Student: A phenylalanine sits on a strand of the toxin RelE1, beside helices rich in charged residues. Our antibody Fv faces this site.

Target: MHRVLFTERARADLDRLHAFLDAKSPRAAKRAVQRIIEGIDLLALFPRSGVIVKGDLRNAFIRFGHSRYVVRYKIDADTVLITRIWHGKEARK

Starting design: VH: EVQLQQSGAELVRAGSSVKMSCKASGYTSTSGLINWVKQRPGQGLEWIGYIYTGDGNTKYNEKFKGKTTLTVDKSSSTAYMQLRSLTSEDSAVYFCARGFFGLDGQPGDYWGQGTTLTVSS VL: DIQMTQTTSSLSASLGDRVTISCRASQDVEDWLNWYQQKPDGTVSLLIYYTSKLASGVPSRFSGSGSGTDYSLTISNLEQEDIATYFCQQRDDYPFTFGGGTKLEIK

The predicted pose of the binder on its target:
């Protein structure tokens, strides 16, 4: 099982995503964060399950209703380092 | 690393207002949720509310609505809390904190050191 | 408001002991439960988030467990630096309320 760490940018991404939903529906914001946490837990167990994007970077996709969140990460020894998180409708990054 | 530095202790008279600050230091390139917490001497913690520094949106504990105003100056990376109509019940240590949604990132201070407010009659 | 209860306000234990601090919510908080440590100098830091997840830099002798309304923080192999007051906080519904705290002393 890998250790999970977040970059400051990934933490800020999660805060941004939560704040956007919380303004509309606190329950939806809580559920979205919960789904992201659950998806990241799976990365700790299966770190190579994401799609290779470039170099050592991978994307994991977390379904949430009719949309998805994208978690960008890399594997560094026994660590899964989460570098970015965004909503599928925000941008192609 | 990100650290939160809070303004110094305040001694103020009842009936007045005070504004305290919480400044992110080190590298911080993005907006975040800044929570504020009250602790009276020898007592537990009370959540006051948060401000999202990206758009200034706030959420308040109903108990503190009317007493507190949370603002942010993005150019200086500083969050502010103003307390008005001060009484002795407002004497406490006030903390700012980032990242209350339970996902941890880099090691560093997620809580400021606290600002002690003493309200005198 | 969701009431958070830590029935033990003060706890004494010996170095090397295993201690467990309890926290009860007045309703199901769906694992949205954090633990914080406040050192004697007043500094506060996150220990555990989302019931059982260790914050960065926290020693593995700390662990969290629970579900529904009943949650626990366990410290194994107690060390001198663990002298602190420990608070639970629910983050399931606004306002995000804290338990009353449990002060841990080493005898």

Tutor: All structures and binding outcomes here come from a prediction model, without experimental measurement. Numbering runs sequentially along each chain, and antibody residues are marked VH or VL.

Student: VH G99, in CDR-H3, grazes target R11. What does G99H do?

Tutor: Predicted affinity decreases sharply, and the model cannot place the antibody reliably. The ring may not fit in this pose.

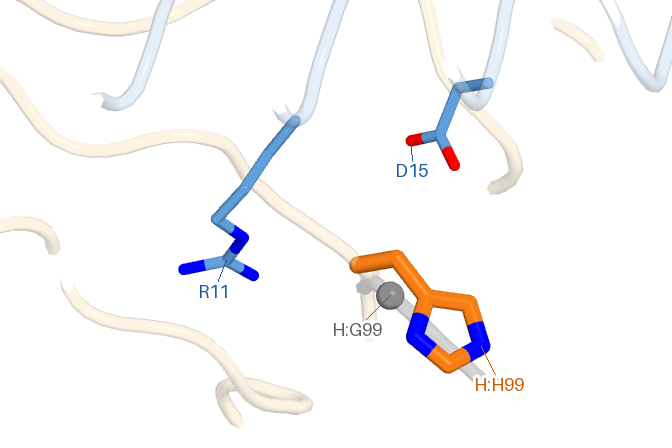
VH G99H is overlaid on the earlier pose near target R11 and D15, with old side chains gray, new ones orange and target residues blue. In every panel, a dashed line is a polar contact in that particular model; only those that persist from model to model count as bonds in the text.

Student: And the smaller mutation VH G99A, beside the same arginine?

Tutor: It is also predicted to be very harmful, with no dependable pose. The starting loop probably needs glycine's small size or flexibility.

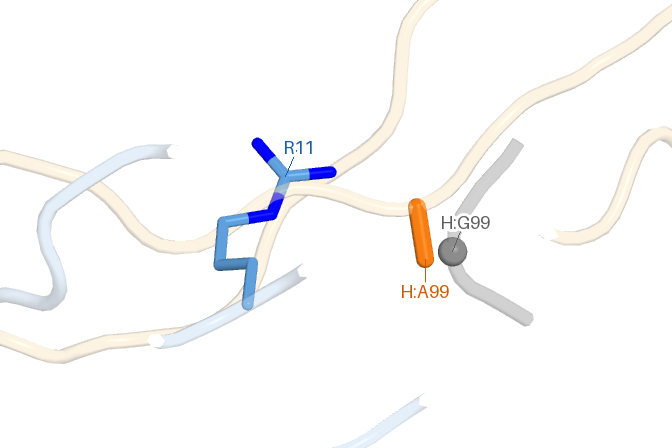
VH G99A is overlaid on the earlier pose near target R11.

Student: VH L33, in CDR-H1, rests against target D15 and forms a backbone hydrogen bond with it. What about L33F?

Tutor: It is predicted to be harmless, but is not kept. The ring contacts target D15 and A19, while the hydrogen bond and VL Y50's contact with target I37 disappear. Gains and losses may cancel.

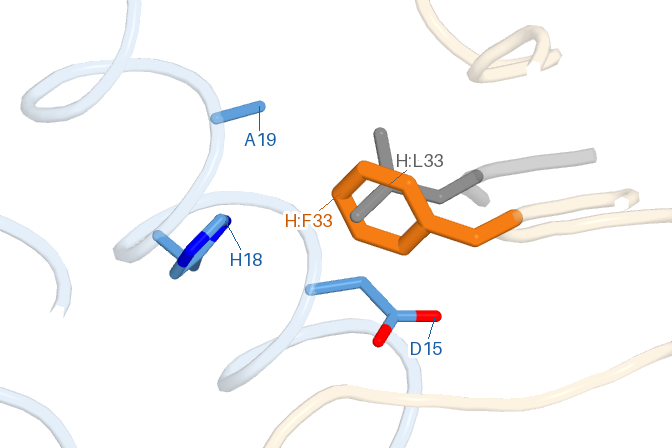
VH L33F is shown with target D15, H18 and A19.

Student: In VH, Y50 hydrogen-bonds to target D22, N57 brushes target A23, and Y110 lies against target R11 and hydrogen-bonds to it. What if we combine Y50S, N57D and Y110K?

Tutor: This variant is expected to be a much weaker binder, with no reliable pose. Losing two bonding tyrosines and putting lysine near arginine could both hurt, but their effects cannot be separated.

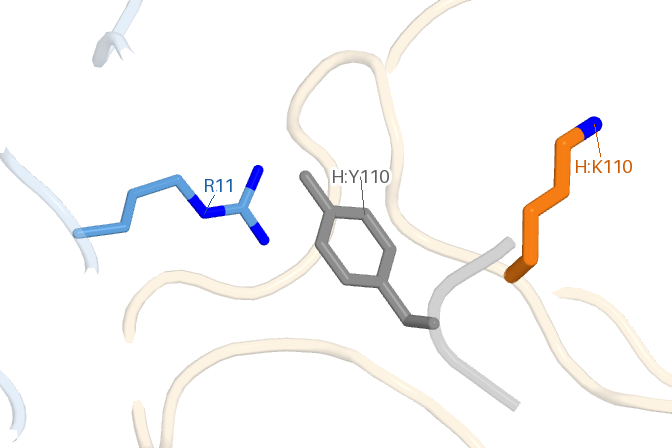
VH Y110K is shown with target R11.

Student: VH R98 forms a salt bridge with target E8, framework VL Y49 has no steady contact, and VL Y94 hydrogen-bonds and packs against target D22. How do VH R98E, VL Y49G and VL Y94H fare?

Tutor: The predicted effect is strongly negative, and the pose is uncertain. Glutamate could repel target E8, and glycine could loosen the framework, though no single mutation can be blamed.

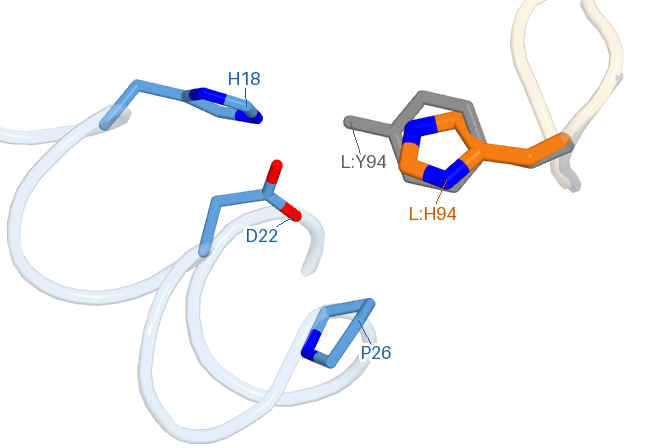
VL Y94H is overlaid on the earlier pose near target H18, D22 and P26.

Student: VH L103 nestles against target F6, L14 and I37, while VH N57 and VL E30 skim target A23 and K30, respectively. What about VH N57Y, VH L103K and VL E30L?

Tutor: Together they are expected to reduce affinity greatly, and no convincing pose emerges. A charge on that hydrophobic patch is one plausible cause.

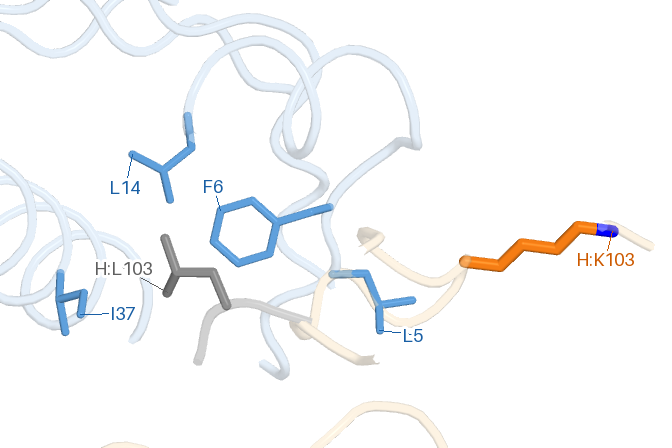
VH L103K is overlaid on the earlier pose near target L5, F6, L14 and I37.

Student: VH Y52 covers target D15, R16 and A19, while VH G32 and N57 lightly touch target D15 and A23, respectively. What follows from VH G32N, Y52S and N57Q?

Tutor: Predicted affinity hardly changes, so we keep the starting design. The serine loses contact and both amides only graze the target, but a new salt bridge from VH D109 to target R11 may compensate.

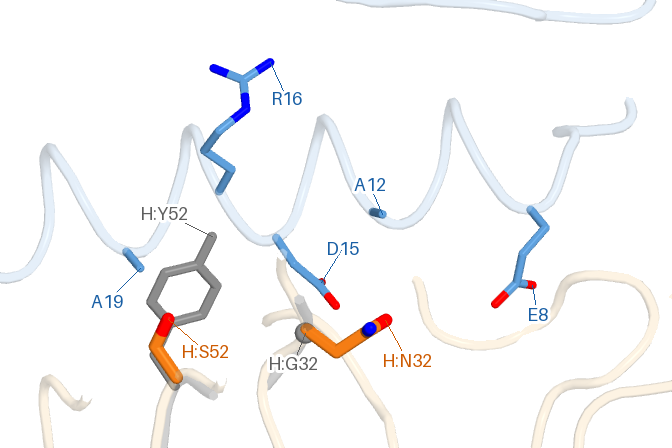
VH Y52S and G32N are shown with target E8, A12, D15, R16 and A19.

Student: Take VH G99H, VH L103F and VL R91E together. The glycine is near target R11, the leucine is on the hydrophobic patch, and the arginine grazes target K30.

Tutor: This variant is expected to be a stronger binder, and becomes the best design so far. The pose shifts. VH F103 lies against target R11 and pairs its backbone with that of target F6. VL E91 makes a backbone hydrogen bond with target K30, and VH H99 brushes target D15. The shift may accommodate the histidine, and removing a positive charge near lysine may help, but the credit is shared.

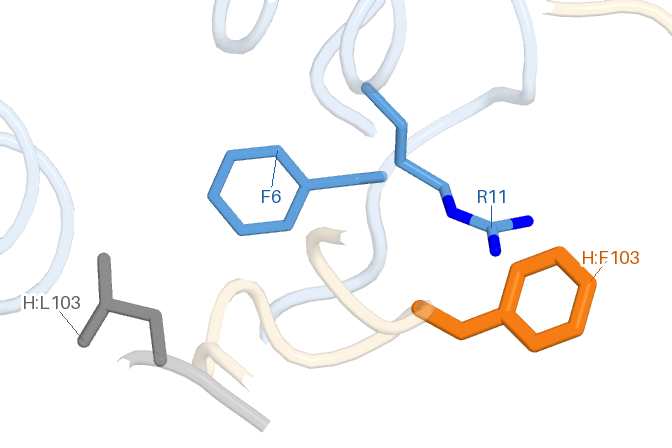
VH L103F is shown near target F6 and R11, with the two designs superimposed.

Student: Now VH S29 hydrogen-bonds to target E8, VH L33 sits against target A19, and VL E30 skims target R27. What about VH S29A, VH L33T and VL E30D?

Tutor: The predicted effect is neutral, and they are not retained. The serine's bond goes and packing at target A19 thins, perhaps offset by a salt bridge from VL D30 to target R31.

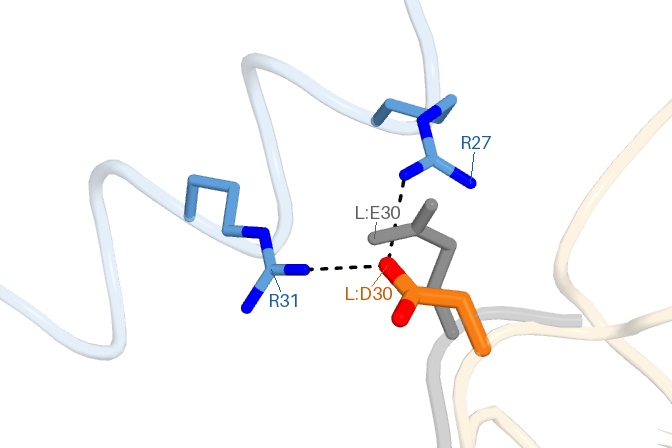
VL E30D is shown with target R27 and R31.

Student: VL Y94, in CDR-L3, hydrogen-bonds to target D22 and packs against both it and P26. What does Y94Q do?

Tutor: It is predicted to be harmful. Glutamine loses target D22 and only brushes P26, suggesting that a flexible amide cannot replace the ring.

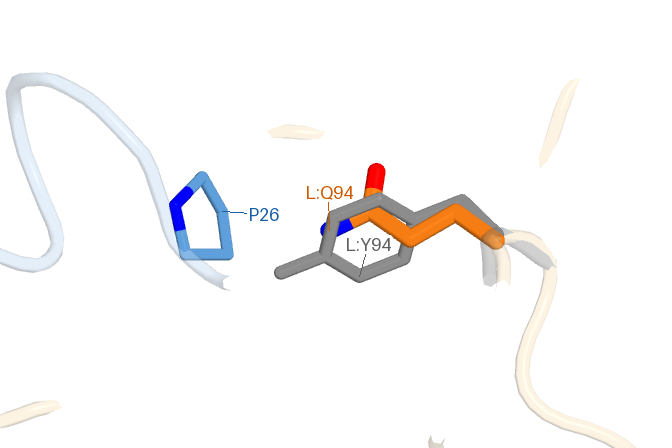
VL Y94Q is shown near target P26, with the two designs superimposed.

Student: And VL Y94H by itself, replacing that tyrosine beside target D22 and P26?

Tutor: Predicted affinity increases greatly, making this the best design so far. Histidine preserves the hydrogen bond and both packing contacts. VH Y50 gains a hydrogen bond to target A23's backbone, VH F101 reaches target H18, and VL E91 trades its backbone bond for a salt bridge with target K30. The smaller ring may let its neighbors settle closer. Its earlier failure came with other mutations, in a different background.

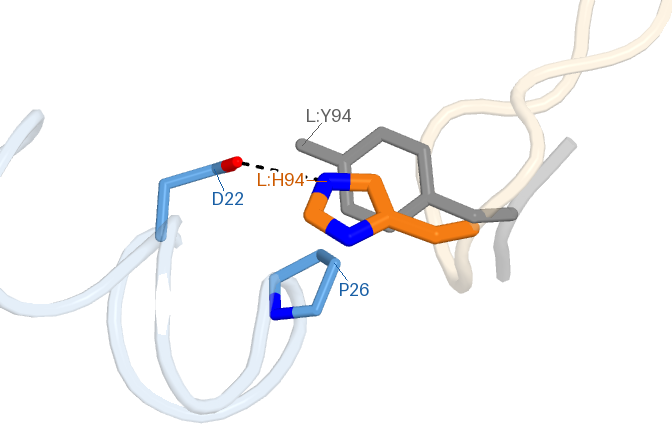
VL Y94H is shown with target D22 and P26.

Student: VH T30 rests on target A12, and VH D109 has no lasting contact. What about T30N with D109I?

Tutor: The pair is expected to enhance affinity, and joins the best design so far. Neither new residue steadily touches the target, and VL E91 loses its salt bridge. However, VH S29 gains packing and a backbone bond with target E8, and VH S31 hydrogen-bonds to target R11. The benefit may be indirect, through the seating of CDR-H1.

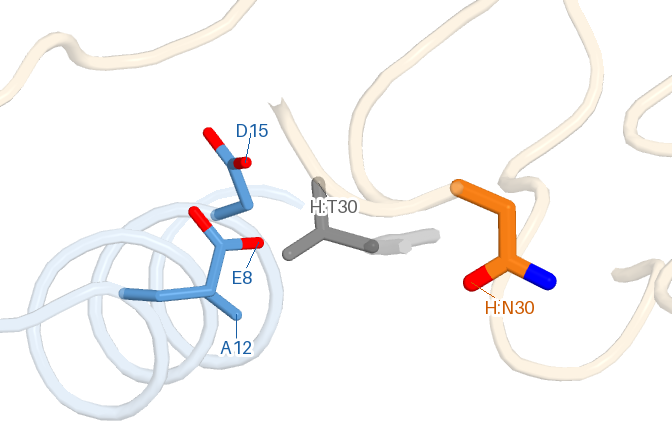
VH T30N is shown with target E8, A12 and D15.

Student: VH F101 packs against target L14, D15, H18 and V33, with backbone hydrogen bonds to R11 and D15. VH G102 grazes target F6 and R11. What do F101D and G102A do?

Tutor: Predicted affinity falls steeply. The pose shifts, the aspartate sits near the like-charged target D15, and VH S29 lets go of target E8. Alanine reaches target L14 and V33, but probably cannot make up for the lost ring and the repulsion.

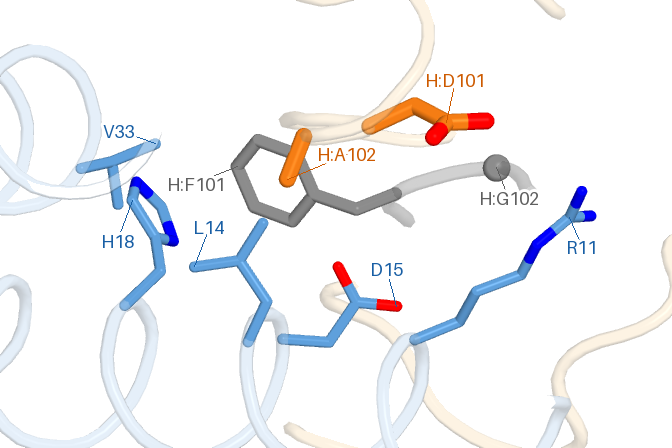
VH F101D and G102A are shown with target R11, L14, D15, H18 and V33.

Student: VH Y27 makes no steady contact with the target. What about Y27H?

Tutor: It is predicted to make little difference, and is left out. Histidine only skims target E8, while VH S29 loses some contact there. This position seems peripheral.

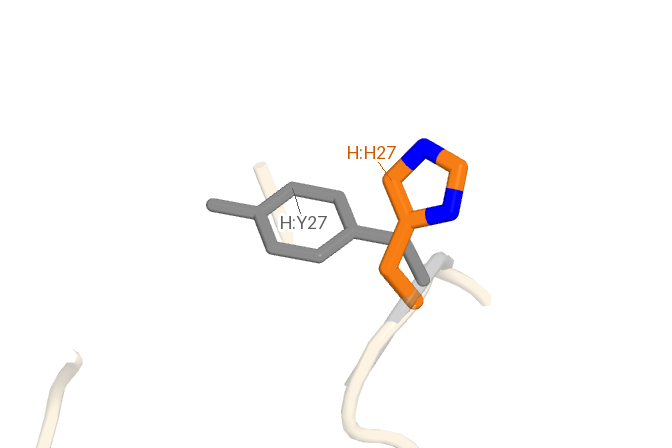
VH Y27H is shown, with no target residue close enough to be drawn.

Student: VH G105 lightly touches target F6, L14 and I37, and VL F96 rests on target P26. How do VH G105L and VL F96Y fare?

Tutor: This variant is expected to be a weaker binder. Leucine packs on the patch and tyrosine hydrogen-bonds to target D22, yet two hydrogen bonds vanish: VH F103 to target F6, and VL Y50 to target Q34. The added bulk may displace existing contacts.

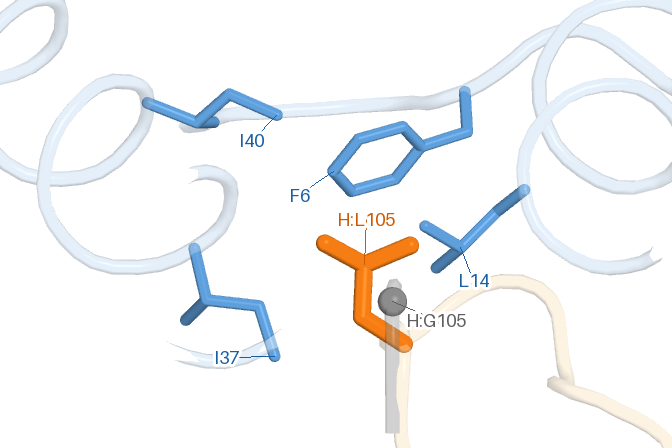
VH G105L is shown with target F6, L14, I37 and I40.

Student: Which design is best overall?

Tutor: The one carrying VH T30N, G99H, L103F and D109I with VL R91E and Y94H. It is expected to be a much stronger binder than the start, and its interface is confidently modelled.

Final design: VH: EVQLQQSGAELVRAGSSVKMSCKASGYTSNSGLINWVKQRPGQGLEWIGYIYTGDGNTKYNEKFKGKTTLTVDKSSSTAYMQLRSLTSEDSAVYFCARHFFGFDGQPGIYWGQGTTLTVSS VL: DIQMTQTTSSLSASLGDRVTISCRASQDVEDWLNWYQQKPDGTVSLLIYYTSKLASGVPSRFSGSGSGTDYSLTISNLEQEDIATYFCQQEDDHPFTFGGGTKLEIK

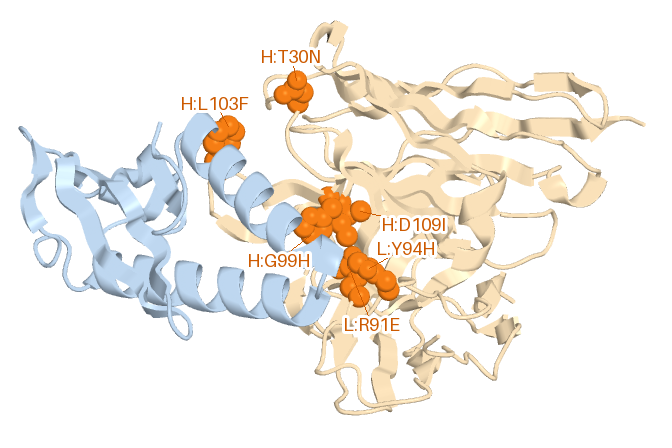
The whole final complex shows the target in pale blue, the binder in pale orange and the side chains that differ from the start as orange spheres.

Student: So what does this target want from a binder?

Tutor: The predictions favor aromatic rings in CDR-H3, with VH F101 against target L14, H18 and V33, and VH F103 against target R11, its backbone paired with target F6. At target D22 they favor hydrogen-bonding rings: VH Y50 and, above all, histidine at VL 94. Small hydroxyl side chains at VH 29 and 31 serve target E8, R11 and D15. Acidic VL E30, E91 and D92 face target R27 and K30, while VL W32 and Y50 meet target Q34.

They disfavor glutamine at VL 94 and lone replacements of VH G99 in the starting pose. On evidence from combined mutations only, they also argue against charges at VH 101 or 103, and against extra bulk at VH 105 together with VL 96.